# Mutating a nanobody against a bacterial ankyrin repeat protein

The target is an ankyrin repeat domain-containing protein from Dickeya fangzhongdai.

Target sequence: MRENNSDEFISWLVFNASYSESKDYIVGIDINRVNSEGKNALFYADYDKSKLLIECGIDVNKVDIDGNNALYRANYDKALLLIKNGINVNQINRDGENALFVSDYRTSVLLIEYGVNINQVDVYGRNSLFSCDHKKGMFLIEKGIDTKQKNILFGEMALDVFYYKSKCEIF

Starting nanobody, numbered sequentially along the chain: QVQLVESGGGLVQAGDSLRLSCAASGRLLRVTTAGWFRQAPGKERERVASINFLRDKIDYADSVKGRFTISRDNAKRTLYLQMNTLKPEDTAVYYCAATGPGKKVYWGQGTQVTVSS

Here is the predicted structure of the unmutated complex.
């Protein structure tokens, strides 16, 4: 049962209206409507729709119930668009993470270029080196991430987790 | 789903021994470090013993060194804490924990150890 008009409105705006049609229909509607997760349409929109939504005045810096803005799920092109339109590159979510924690390699390069805090630590004292793939991790090391950062739970060092995760015990 | 379940707690007298077990069930888990924590009422949770599989290193809190031994049995998916020469100050809820290369930390529900003087 889809009784939540906000979810249906957001879905319609993101997936059904064309770029041209969306401009025509946006006048007089609440473009900033959020769903039960606190997300407006910008959280779900691809690059082209995001460009339209921004031109029409959507709140670029809306934060959802987990503390994420739209940058946390953006691919490279959308991330650049959001950054150029004033999104907070250093938003910190409820887990203590900025967007660098969840970005792929290509987007991580962009985030560093635009001033994301490379040494942000989450609620467990982990920086983004703890949970990245090899290519992203080598890039972060090159850009000076703190390889000696220790998490607060067991004192594991970021570099050890990055280099030696193949030695994990199967439990 | 992964679930960690502690057992082996109880009420004992000072000087006694106990062996705690932490059994994993569900999906197999890649683990970087596993260990035991304890929390006395009104106190912060503290690390007691851990095995860091990345460096093959076992570490103990100073207060338990020489008295407690951590070990594992991978065939049984079980982590152990042998606690010898127990003292009243060892009284706490004991938790096992495991972490992997991802973000998730796995905790057990805890088992009470009470050491009477």
């Amino acid at each position: 049962m889809r009784e939540n008009n906000s979810d249906e409105f957001i879905s319609w705006l993101v997936f059904n209206a064309s770029y041209s049609e969306s401009k025509d229909y946006i006048v007089g509607i609440d473009i900033n409507r959020v769903n039960s997760e606190g997300k407006n349409a910008l959280f779900y929109a691809d690059y082209d729709k995001s460009k339209l939504l921004i031109e029409c005045g959507i709140d670029v810096n809306k934060v959802d119930i987990d503390g994420n803005n739209a940058l946390y799920r953006a691919n490279y092109d959308k991330a650049l668009l959001l950054i150029k339109n004033g999104i907070n590159v250093n938003q910190i979510n409820r887990d203590g993470e900025n967007a660098l924690f969840v970005s792929d390699y290509r987007t991580s390069v962009l985030l560093i270029e635009y001033g994301v805090n490379i040494n942000q630590v989450d609620v467990y004292g982990r920086n983004s080196l703890f949970s990245c793939d090899h290519k992203k991790g080598m890039f972060l090391i090159e850009k000076g991430i703190d390889t000696k950062q220790k998490n607060i739970l067991f004192g594991e060092m970021a570099l050890d987790v990055f280099y030696y995760k193949s030695k994990c015990e199967i439990f | 789903q992964v679930q960690l379940v502690e057992s082996g707690g109880g009420l004992v007298q000072a000087g006694d021994s106990l062996r705690l077990s932490c059994a994993a069930s569900g999906r197999l888990l890649r683990v970087t470090t596993a260990g035991w924590f304890r929390q006395a009422p009104g106190k912060e949770r503290e690390r007691v013993a851990s095995i860091n599989f990345l460096r093959d290193k076992i570490d103990y809190a100073d207060s338990v060194k020489g008295r407690f031994t951590i070990s594992r049995d991978n065939a049984k998916r079980t982590l152990y804490l042998q606690m010898n020469t127990l003292k009243p100050e060892d009284t706490a809820v004991y938790y096992c924990a495991a972490t992997g290369p991802g973000k998730k930390v796995y905790w057990g529900q805890g088992t009470q150890v009470t050491v009477s003087s």

All structures and outcomes here are computed predictions about the binding interface, not measurements.

1. The first mutant carries L54E in the binder's CDR2, where leucine rests against target D160, V161, Y164 and K167. As a result of L54E, predicted affinity decreases, and the starting sequence remains the working design. No reliable binding arrangement emerges, though repulsion from target D160 is a plausible cause.

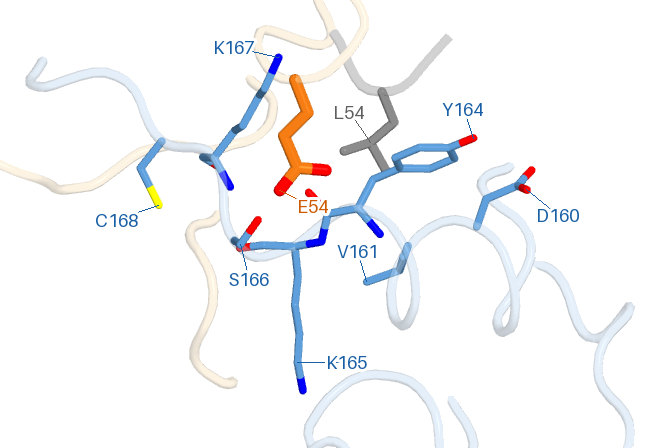
L54E near target D160, V161 and Y164, with the old side chain gray, the new one orange and target residues blue. Each close-up shows one of several predicted models, with close polar atoms joined by dashes; the discussion ignores those that don't recur across predictions.

2. T33S alters a CDR1 threonine that touches target F154 and E156 and hydrogen-bonds to the latter. Its predicted effect is to strengthen binding, so it joins the working design. Serine keeps those contacts, and binder R47 gains a hydrogen bond to the target F154 backbone. Losing a methyl group may allow a closer fit.

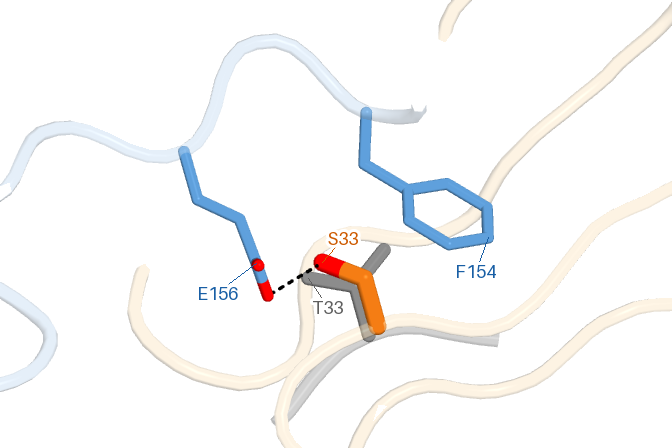
T33S beside target F154 and E156.

3. L54P replaces the leucine lying against target D160, V161 and Y164. The change seems to hurt predicted binding badly. The mutant cannot be placed with confidence; proline's restricted backbone may suit CDR2 poorly in this particular sequence.

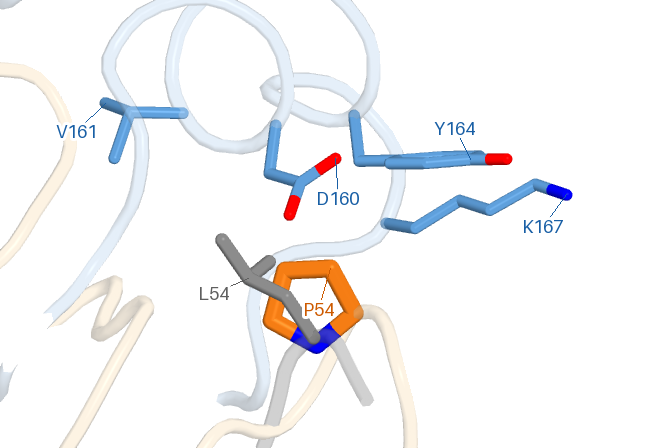
L54P near target D160, V161 and Y164.

4. R30D reverses the charge of a CDR1 residue that hydrogen-bonds to the target K165 backbone and touches C168 and I170. Owing to R30D, the modelled complex weakens. Aspartate bonds to target S166, but binder L29 and V31 lose their backbone pairing with target F171 and E169, a loss that apparently goes uncompensated here.

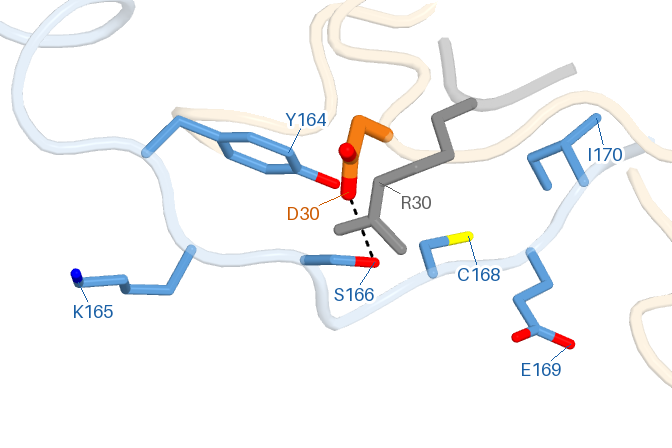
R30D among target K165, S166, C168 and I170.

5. G35Y puts an aromatic ring on a CDR1 glycine that just grazes target F154. As a result, predicted affinity falls sharply. No dependable complex is found, and tyrosine probably needs more room than target F154 leaves.

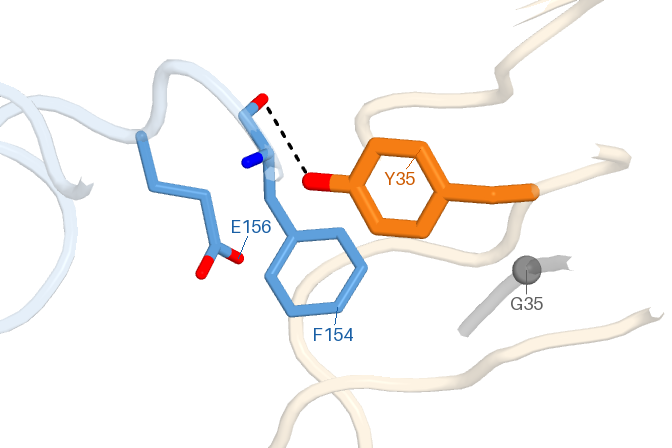
G35Y near target F154 and E156.

6. This mutant combines R30Q, F53A and A98S. Binder R30 contacts target K165, C168 and I170, F53 in CDR2 lies against target E169, and A98 in CDR3 brushes target F154. What the trio does to predicted binding is weaken it greatly. With three mutations and no trustworthy structure, the cause stays unresolved.

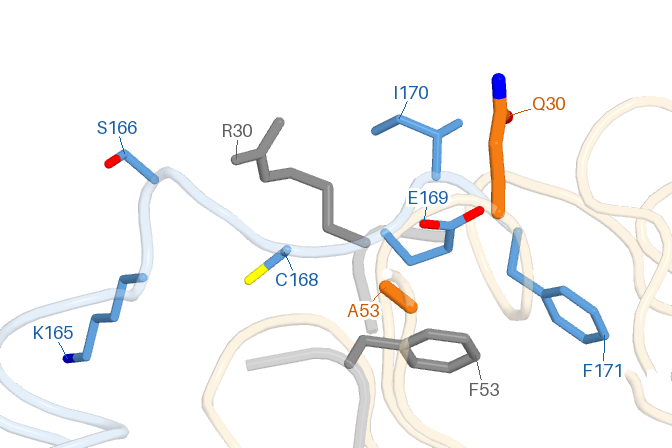
R30Q and F53A, overlaid on the working design's pose, near target K165, C168 and E169.

7. R30P, G35W and L54I come together. The arginine contacts target K165, C168 and I170, the glycine grazes target F154, and the leucine meets target D160, V161 and Y164. The changes seem to hurt severely in the prediction, which settles on no clear arrangement. Crowding by tryptophan would fit the G35Y result, but its effect is not isolated.

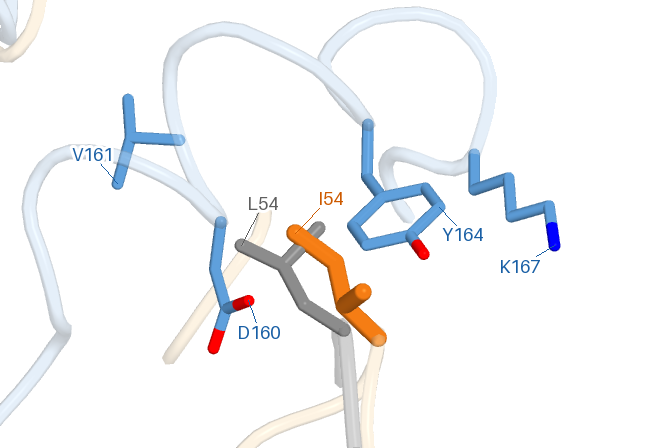
L54I, overlaid on the working design's pose, near target D160, V161 and Y164.

8. R30Q, F53S and K103H span all three CDRs. Binder R30 reaches target K165, C168 and I170, and binder F53 touches target E169. Binder K103 forms a salt bridge with target E97 and contacts R126 and S131. Owing to these mutations, the modelled complex weakens. Glutamine keeps only target I170, serine still meets target E169, and histidine merely skims target R126. The lost polar bonds may contribute.

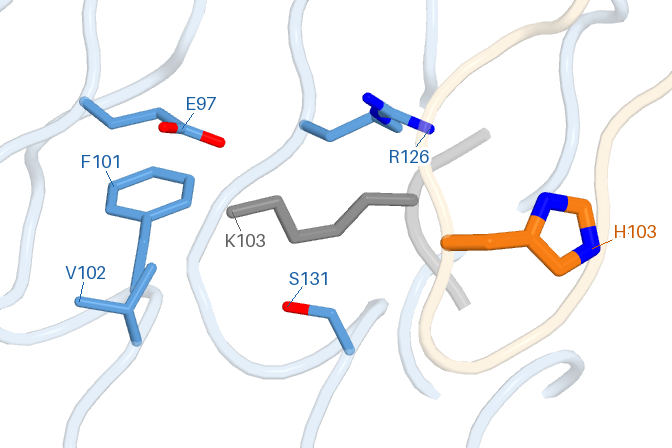
K103H near target E97, R126 and S131.

9. T99S, K104P and V105P all lie in CDR3. The threonine touches target F154 and bonds to E156, the lysine has no lasting partner, and the valine rests on target Y124 and L153. As a result of the three, predicted affinity increases, and all enter the working design. Binder S99 and P105 keep the old contacts, while binder A34 and F53 now reach target F171, although some hydrogen bonds disappear elsewhere. The prolines may stiffen the loop in a useful shape, but no mutation can be credited alone.

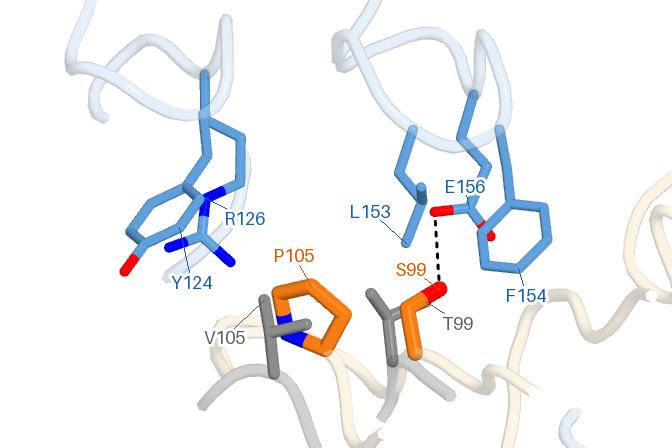
V105P and T99S with target Y124, L153, F154 and E156.

10. Next come L29D, R30S and K103E. Binder L29 pairs backbones with target F171, R30 contacts target K165 and C168, and the K103 backbone bonds to target R126. Their computed effect is to weaken binding. Glutamate keeps its backbone bond, but both new CDR1 residues only brush target S166 and C168. Binder V31 and R77 also release target F171, suggesting a looser hold on the target's tail.

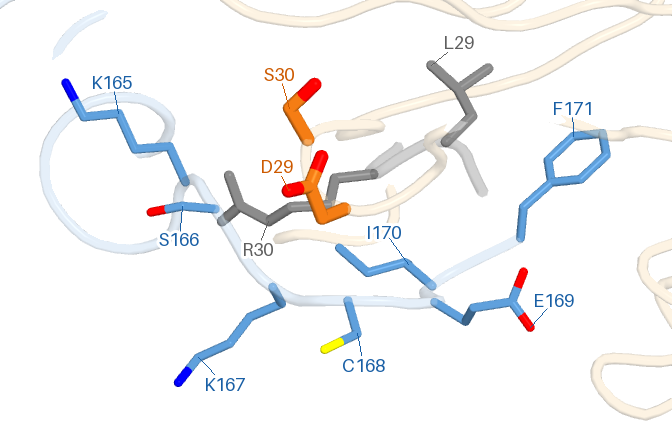
R30S and L29D along target K165 through F171.

11. R30L, T32D and G102D alter residues that hydrogen-bond, respectively, to the target's K165 backbone, E156 and F130 backbone. The combination seems to hurt predicted binding. Binder L30 and D102 make only glancing contacts, while D32 in CDR1 brings a negative charge close to target E156. Repulsion and lost bonds probably outweigh new salt bridges from binder K103 to target E97 and D122.

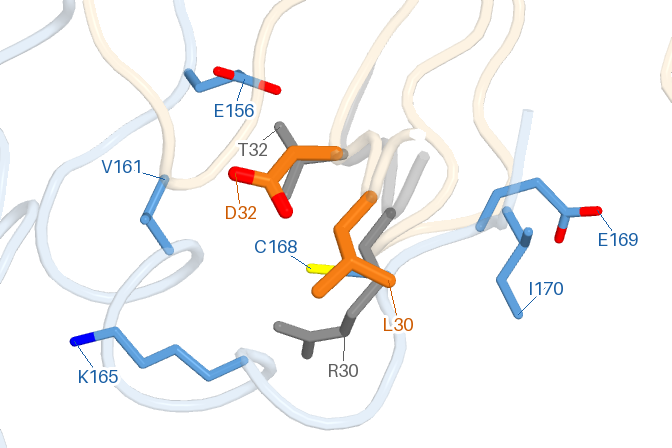
R30L and T32D near target E156, K165 and C168.

12. The reversion S33T accompanies F53G and G102F. The serine engages target F154 and E156, the phenylalanine covers target E169 and F171, and the glycine pairs backbones with target F130. Owing to this set, the complex is predicted to weaken. Binder T33 keeps its contacts, G53 has no stable ones, and the F102 backbone bonds to target R126. Undoing a favorable mutation and removing the ring at 53 may both cost something.

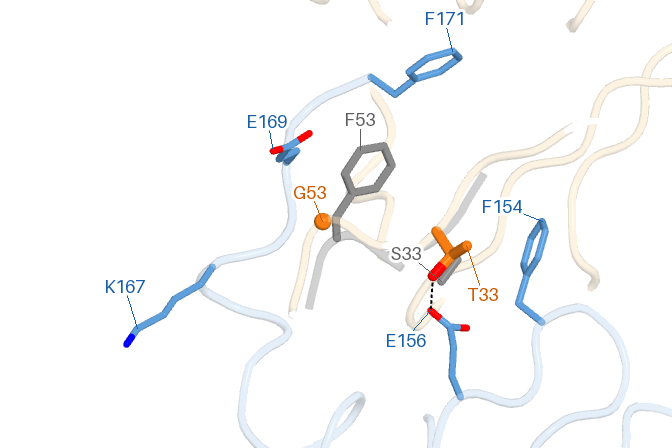
S33T and F53G with target F154, E156, E169 and F171.

13. This mutant carries V31D, R55H and S99T. Binder V31 in CDR1 pairs backbones with target E169 and touches F171, R55 in CDR2 forms a salt bridge with target D160, and S99 contacts target F154 and E156. As a result of these mutations, computed affinity drops steeply. Aspartate trades valine's contacts for a backbone bond to target Y164, histidine reduces the salt bridge to a hydrogen bond, and threonine loses the bond to target E156. Several anchors appear to loosen at once.

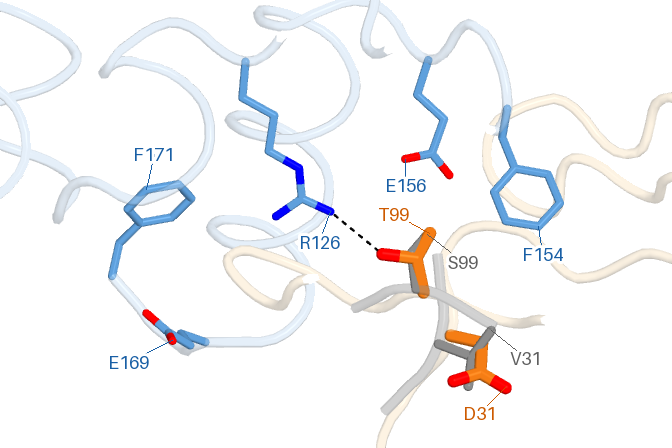
S99T and V31D near target F154, E156, E169 and F171.

14. G35A adds just a methyl group where glycine skims target F154. What it does to modelled binding is weaken it. Alanine does press against that ring, but binder S50 loses contact with it, and binder A34 and F53 leave target F171. Even a small side chain seems to disturb the surrounding fit.

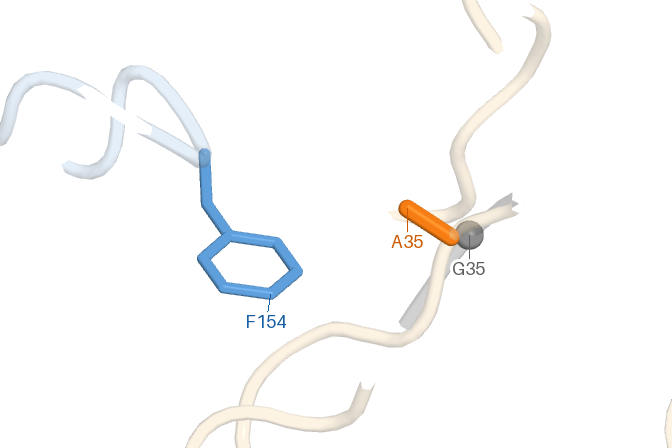
G35A beside target F154.

15. R30D and L54P return, now with G100V in CDR3. The arginine contacts target K165 and C168, the leucine meets target D160, V161 and Y164, and the glycine has no consistent partner. The combination seems to help predicted binding, and all three join the working design. Proline retains target D160 and Y164, while aspartate and valine hardly touch the target. Target F171 leaves binder L29, V31 and F53 and gains framework L4 and C22, and binder R27 forms a salt bridge with target E169. This repositioned tail may explain the gain. Two of these mutations were unfavorable singly, so their effects probably depend on each other, on G100V or on the earlier CDR3 mutations.

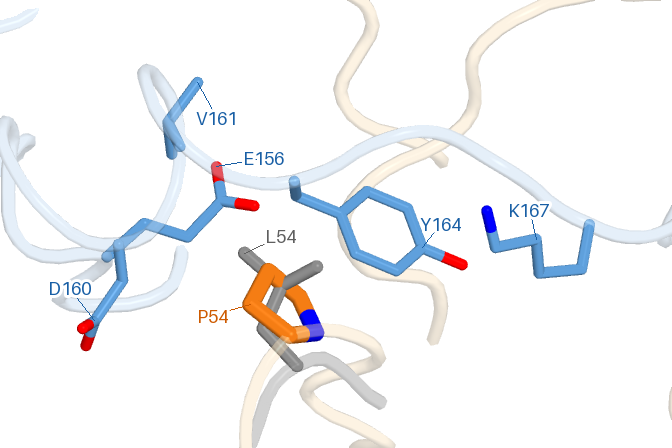
L54P with target D160, V161 and Y164.

16. A34I, K57T and K103D follow. Binder A34 in CDR1 touches target F171, K57 in CDR2 has no stable contact, and the K103 backbone bonds to target R126. With these mutations, the modelled complex stays about as strong as before, and the working design is unchanged. Both contacts survive. Binder L4, C22 and R27 lose their new interactions, and the contacts do not explain why this costs so little.

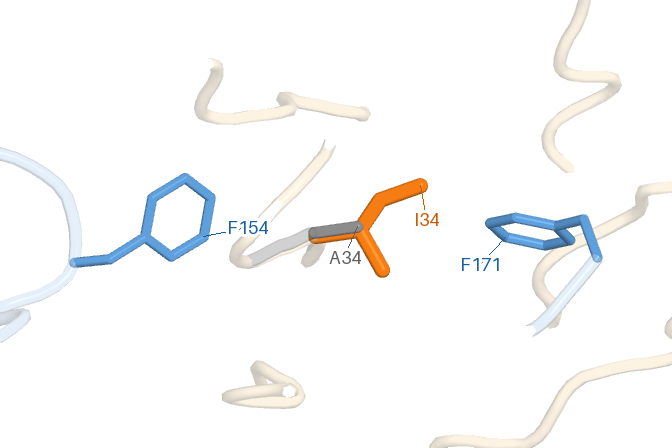
A34I near target F154 and F171.

17. K57T alone replaces the same unengaged lysine. Predicted affinity holds roughly level, and the mutation is not kept. Threonine also finds no lasting partner, so the position probably lies outside the interface.

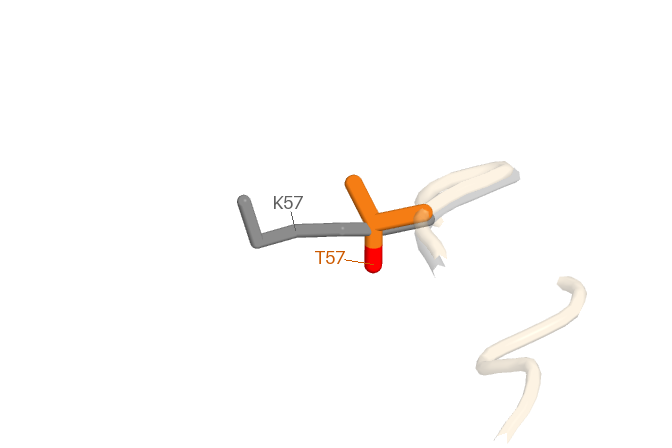
K57T, with no target residue close enough to draw.

18. G35K introduces a long, charged side chain where glycine lightly meets target F154. Its predicted effect is to weaken binding drastically. No convincing placement results, but crowding would fit every substitution tried here.

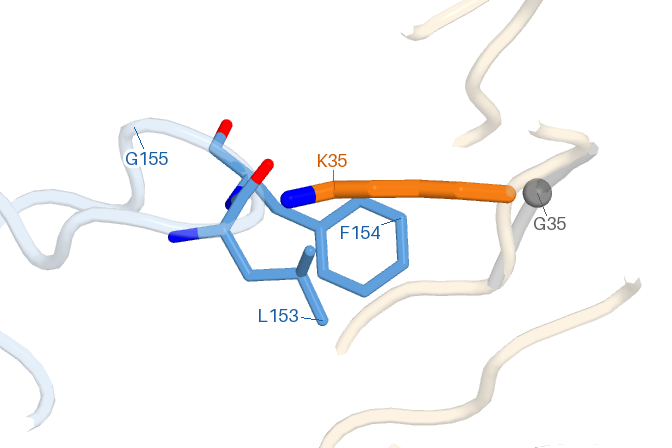
G35K, overlaid on the working design's pose, near target L153, F154 and G155.

The best design is mutant 15, carrying R30D, T33S, L54P, T99S, G100V, K104P and V105P. It is predicted to bind far better than the start, with moderate confidence in its modelled interface.

Final sequence: QVQLVESGGGLVQAGDSLRLSCAASGRLLDVTSAGWFRQAPGKERERVASINFPRDKIDYADSVKGRFTISRDNAKRTLYLQMNTLKPEDTAVYYCAASVPGKPPYWGQGTQVTVSS

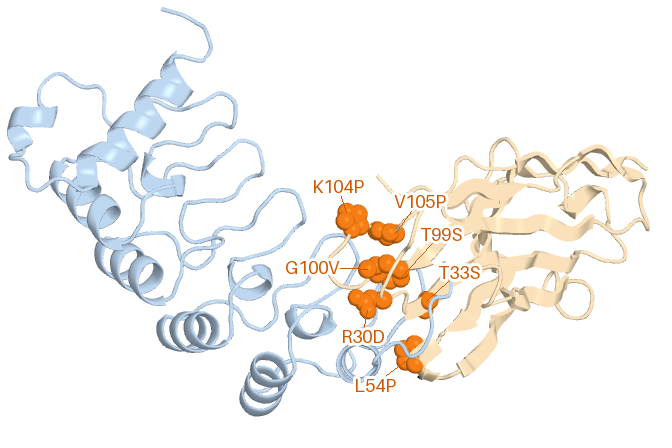
The final complex, with the target pale blue, the binder pale orange and side chains that differ from the start as orange spheres.

The predictions favor a binder that holds two hydrophobic patches. The target's terminal F171 nestles among binder L4, C22, A24, L28, A34, R77, L79 and A98, while nonpolar V31 and aromatic F53 cover target I170. Target L153 and F154 meet a surface formed by binder F37, S50, P105 and W107. Nearby, small hydroxyl side chains at binder 32, 33 and 99 suit target E156, with serine preferred at 33, and arginine at 55 complements target D160. Prolines at binder 104 and 105 sit against target Y124, whereas position 103 binds through its backbone and appears more tolerant.

The predictions disfavor every tested replacement of binder G35, and glutamate at 54. Aspartate at 29, 31 or 32 and removal of the ring at 53 also look unfavorable, though they were tried only in combinations. D30 and P54 are favored only in the company of the other final mutations.